Nanobody substitutions against ribonuclease VapC

The target is ribonuclease VapC from Halobacteria: MIFVDSWVWIEFFAADDRWRDAEAVLERIPERGGVVATTVLMEVRYRIGEKFDAERAERVVGTIQRFEELEVVPITADAALTAARLREKYYQRGERELSYADAIHLALAMMTGCETLFSGDPDFEGLDEIETEVI

The starting nanobody, numbered sequentially along its chain, is: QVQLQESGGGLVQPGGSLRLSCAASGSSLIVYAAGWYRQTPGNQRELVATIFANGRTEYADSLKGRFTISRENAENTVYLQMNSLKPEDTAIYYCKYILLRRGIKTYDYWGQGTQVTVSS

Every structure and every gain, loss or neutral effect described here is a computational estimate, not a measurement.

Problem. Indicate whether the binder substitutions Y32→F/I104→Y/T106→R raise, lower or preserve predicted binding.

Solution. They roughly preserve it, so the starting design remains the incumbent, or best so far. In CDR1, F32 still touches target F12, A15 and W19 but loses tyrosine's hydrogen bond to the F12 backbone. In CDR3, Y104 adds target F12 and E27 to its contacts with L26 and F67. Binder R106 trades hydrogen bonds to target E23 for a salt bridge and leaves F12. Gains and losses, here and elsewhere, appear to cancel.

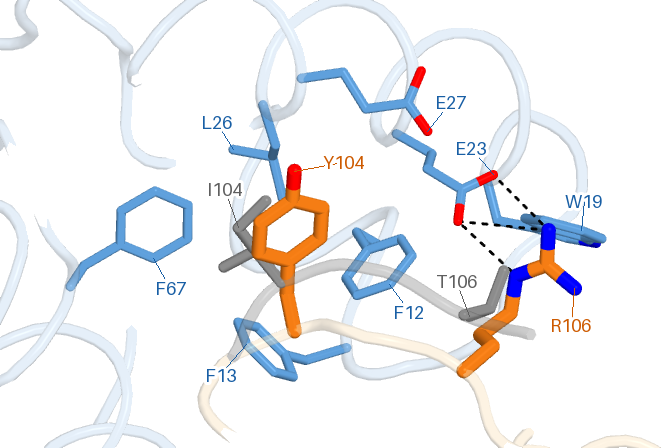
I104→Y/T106→R near target F12, E23, L26 and F67, with old side chains gray, new ones orange and target residues blue. In every panel, a dashed line is a polar contact in that particular model; the text counts only contacts that most of the models share.

Problem. If the binder carried Y32→N/K105→E, would its predicted binding get stronger?

Solution. No, it would weaken sharply, with no reliable bound structure. Small, polar asparagine probably cannot replace tyrosine against target F12 and W19. In CDR3, K105 forms a salt bridge with target E27, which glutamate would instead repel.

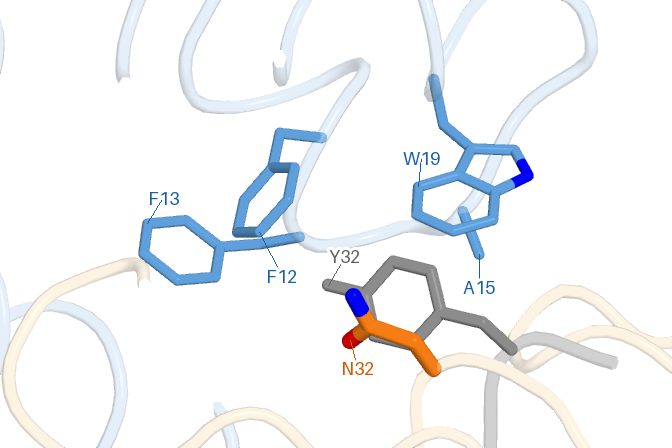
Y32→N beside target F12, F13, A15 and W19.

Problem. Does N54→M/L100→K/G103→R improve predicted binding?

Solution. No, it makes it far worse, and the binder's placement becomes uncertain. Methionine cannot reproduce the hydrogen bond from CDR2's N54 to target D17. In CDR3, lysine brings charge to where L100 rests against target F12 and F13, while arginine may crowd the spot where G103 grazes target F13 and T63.

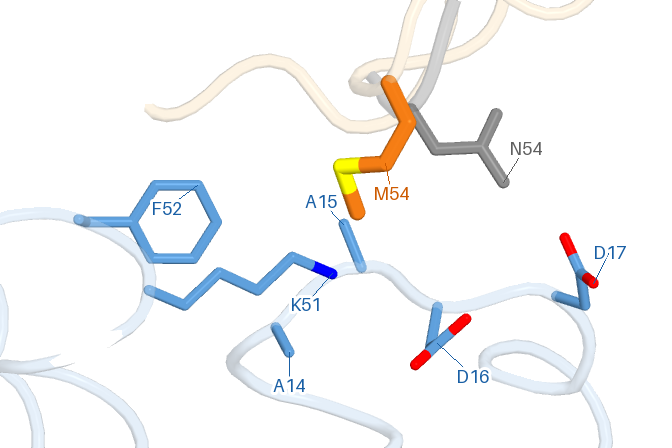
N54→M overlaid on the incumbent's pose, near target A15, D16 and D17.

Problem. Indicate whether R56→P/G103→N in the binder raises, lowers or preserves predicted binding.

Solution. It lowers it greatly, leaving no dependable pose. Proline removes the salt bridge between CDR2's R56 and target D17, and both substitutions restrict the backbone. Either could be responsible.

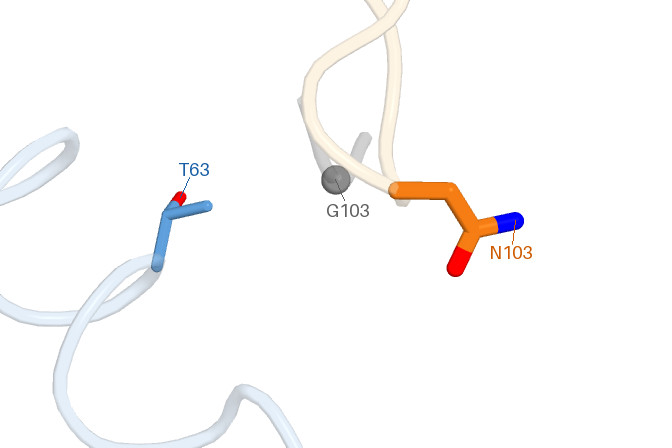
G103→N overlaid on the incumbent's pose, near target T63.

Problem. If the binder carried Y32→I/R56→A/I104→Y, would its predicted binding get stronger?

Solution. No, it would be much weaker, with no convincing complex. Binder Y104 is tolerated in the first design, so suspicion falls on the other two substitutions. Alanine cannot pair with target D17, and branched isoleucine may fit poorly against target F12 and W19.

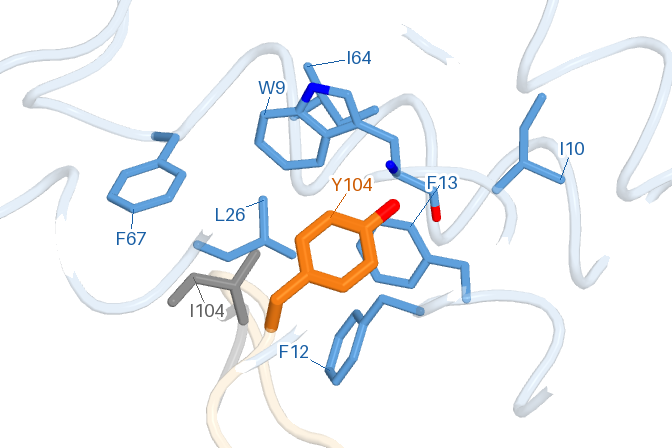
I104→Y overlaid on the incumbent's pose, among target W9, F12, L26 and F67.

Problem. Does I30→L/R56→A/G103→T in the binder improve predicted binding?

Solution. No, it worsens it greatly, and no trustworthy pose emerges. CDR1's I30 only brushes target R56 and R59, and leucine is a mild change. The lost salt bridge to target D17 or a branched side chain replacing binder G103 seems a likelier cause.

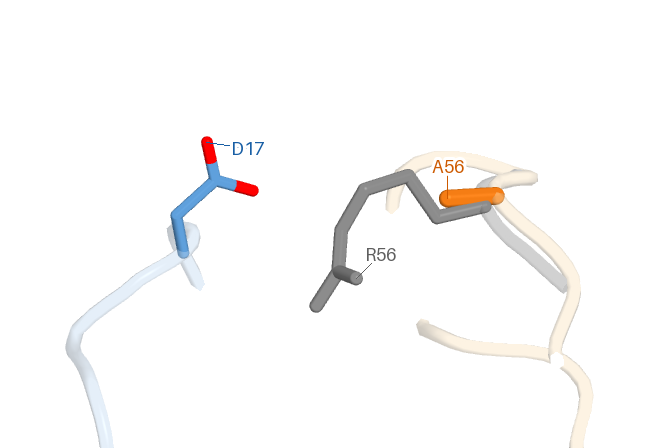
Binder R56→A overlaid on the incumbent's pose, beside target D17.

Problem. Indicate whether I30→P/F52→H in the binder raises, lowers or preserves predicted binding.

Solution. It lowers it steeply, leaving the complex unresolved. The contacts do not explain this, since binder I30 is peripheral and CDR2's F52 only skims target R20. Proline may distort CDR1.

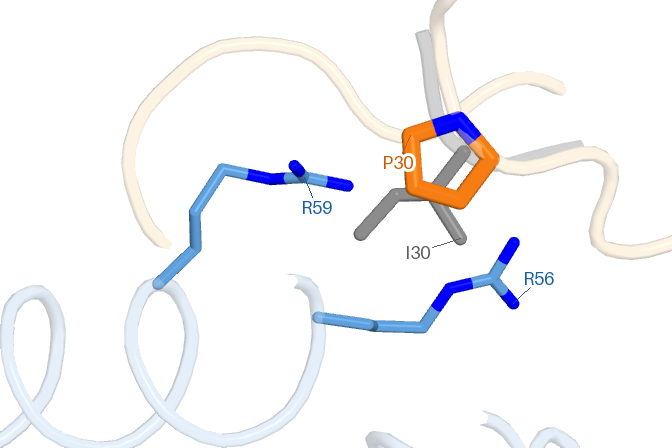
I30→P near target R56 and R59.

Problem. If the binder carried Y32→F/T106→E, would its predicted binding get stronger?

Solution. No, it would weaken greatly, without a settled pose. Binder F32 is tolerated in the first design, which points toward the glutamate. Binder T106 lies against target F12 and W19 and hydrogen bonds to E23, so its replacement probably sets two negative charges together.

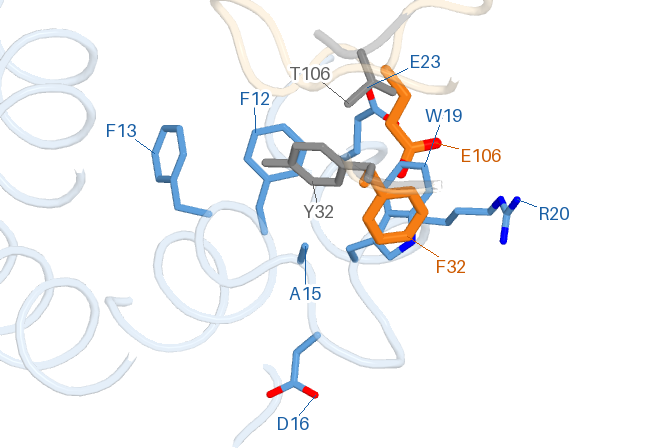
Y32→F/T106→E overlaid on the incumbent's pose, near target F12, W19, R20 and E23.

Problem. Does Y32→W/R56→M/I104→K in the binder improve predicted binding?

Solution. No, it makes it much worse, and the new contacts cannot be assigned. Tryptophan may be too bulky beside target F12 and W19, methionine forfeits the salt bridge to target D17, and lysine offers a charge to nonpolar target L26 and F67.

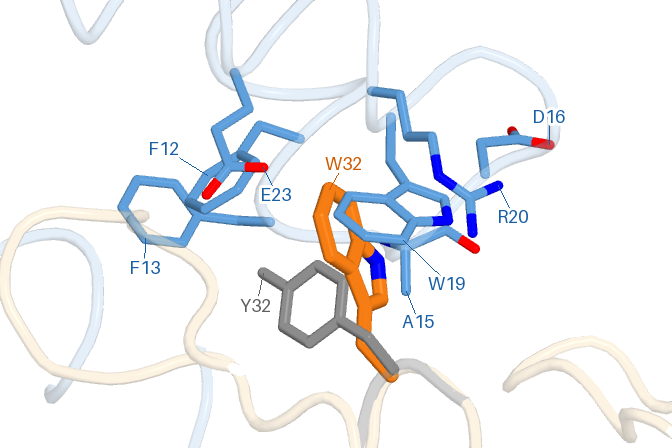
Y32→W overlaid on the incumbent's pose, beside target F12, A15 and W19.

Problem. Indicate whether I104→Y/T106→W raises, lowers or preserves predicted binding.

Solution. It lowers it by a wide margin, with no credible placement. Given the earlier tolerance of binder Y104, tryptophan is the stronger suspect. It removes threonine's hydroxyl beside target E23, and its rigid ring may fit less easily than flexible arginine.

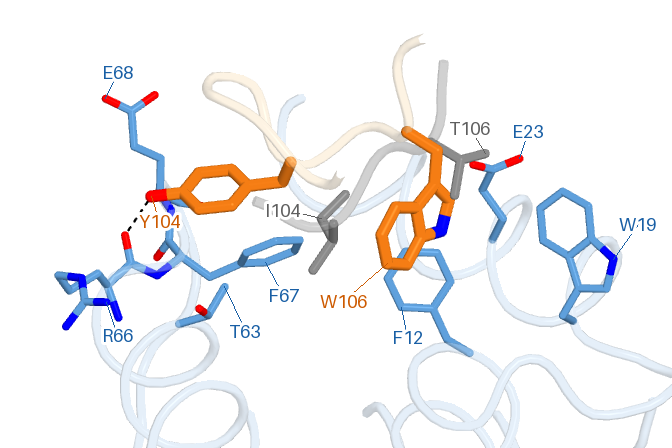
I104→Y/T106→W near target F12, W19, E23 and F67.

Problem. If the binder carried L100→I/G103→L, would its predicted binding get stronger?

Solution. No, it would fall sharply, leaving the pose in doubt. Isoleucine keeps leucine's nonpolar character but presents a different shape to target F12 and F13. Binder position 103 may also need glycine's small size or backbone freedom.

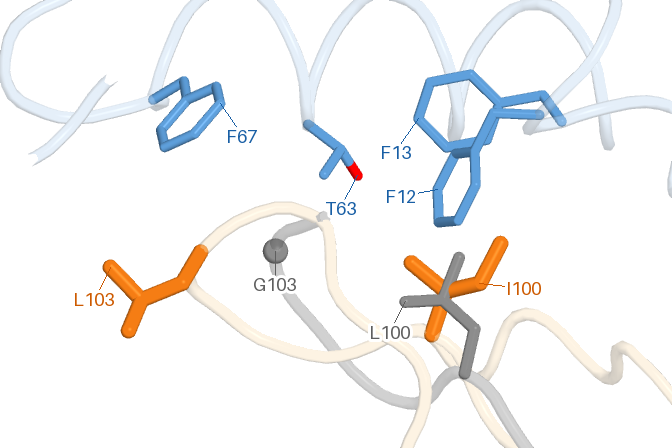
L100→I/G103→L near target F12, F13, T63 and F67.

Problem. Does Y32→P/F52→N/N54→T in the binder improve predicted binding?

Solution. No, it makes it far worse, with no clear binding arrangement. Proline probably gives up much of tyrosine's contact with target F12, A15 and W19. CDR2 also loses an aromatic ring and the asparagine that hydrogen bonds to target D17.

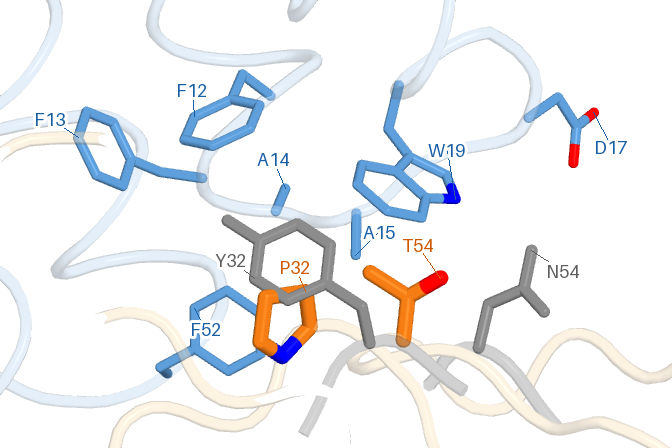
Y32→P/N54→T near target F12, A15, D17 and W19.

Problem. Indicate whether Y32→M/Y107→A raises, lowers or preserves predicted binding.

Solution. It raises it, and this design becomes the incumbent. Binder M32 retains contact with target F12, A15 and W19 without tyrosine's hydrogen bond, suggesting that a flexible nonpolar chain suits this patch. CDR3 position 107 has no lasting target contact before or after, though it could contribute indirectly. Elsewhere, binder I30 and A53 settle against target R59 and F52 respectively, and the binder V31 backbone hydrogen bonds to target R56. Binder N54 and K105 lose their links to target D17 and E27, and the binder T106 backbone releases target E23.

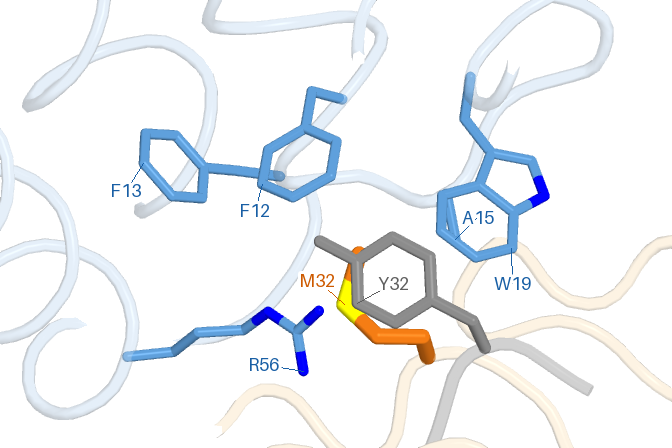
Y32→M beside target F12, F13, A15 and W19.

Problem. If the new incumbent carried I30→V/A53→V/I104→F, would its predicted binding get stronger?

Solution. Yes, it would, and all three substitutions are carried forward. Binder V30 keeps target R59 and adds F13, while V53 in CDR2 keeps target F52 and adds target R56. Binder F104 retains target L26 and F67 and exchanges F12 and E27 for W9. Hydrogen bonds form from binder N54 and R56 to the target A15 backbone, and from the binder T106 backbone to target E23. Binder S28 loses a backbone hydrogen bond to target R59, and binder R56 loses packing against target D17. Better nonpolar fit plausibly explains the gain, but no single substitution can be credited.

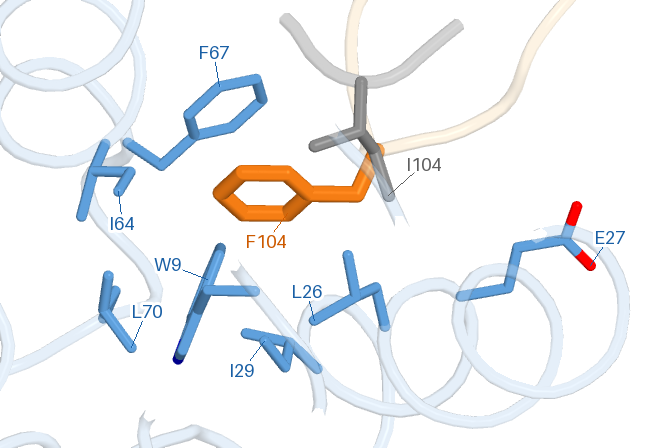
I104→F among target W9, L26, I64 and F67.

Problem. Does A33→G/F52→M in the binder improve predicted binding over the incumbent?

Solution. Yes, and both substitutions are kept. In the incumbent, binder F52 leans on target W19, whereas M52 reaches both W19 and A15, perhaps because it can bend to follow the surface. CDR1 position 33 makes no persistent target contact in either form, so its share is unknown.

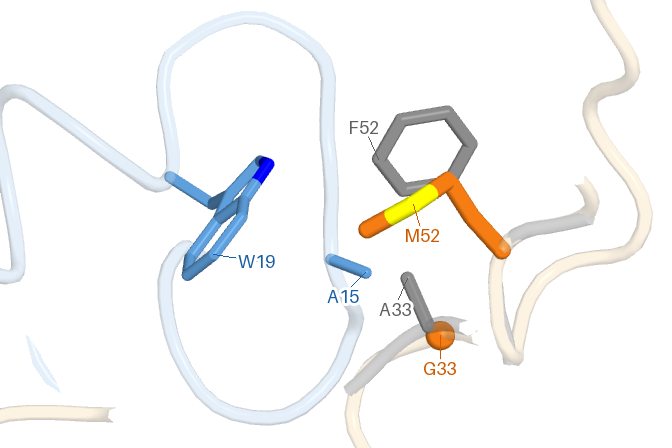
Binder A33→G/F52→M with target A15 and W19.

The best design carries I30→V/Y32→M/A33→G/F52→M/A53→V/I104→F/Y107→A. It is predicted to bind far better than the starting nanobody, with a confidently modelled interface. Its sequence is: QVQLQESGGGLVQPGGSLRLSCAASGSSLVVMGAGWYRQTPGNQRELVATIMVNGRTEYADSLKGRFTISRENAENTVYLQMNSLKPEDTAIYYCKYILLRRGFKTADYWGQGTQVTVSS

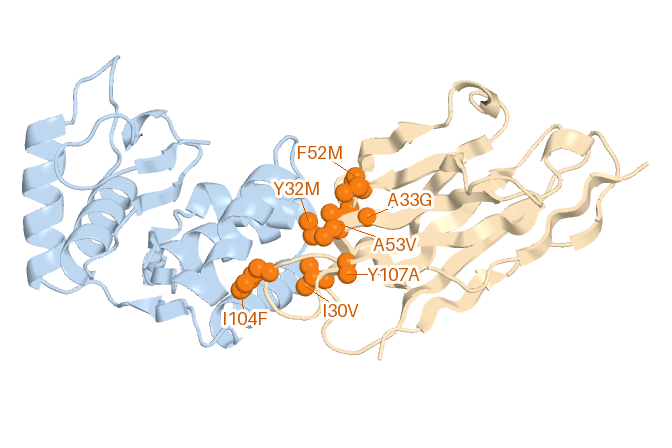
The whole final complex, with the target pale blue, the binder pale orange and side chains that differ from the start as orange spheres.

The predictions favor a nonpolar core over target F12, F13, A15 and W19, supplied by flexible methionines at binder positions 32 and 52 and leucine at 100. They also favor valines at binder 30 and 53, and phenylalanine at 104 against target W9, L26 and F67. Around this core, the target's acidic residues take complementary partners: binder R56 for D17, K105 for E27 and T106 for E23.

The predictions disfavor designs that replace binder R56 or G103, put lysine at 100 or 104, place glutamate at 105 or 106, or introduce proline into CDR1. Designs with tryptophan at 32 or 106, or asparagine or isoleucine at 32, also fare poorly. Because every design combines substitutions, each of these preferences is an inference.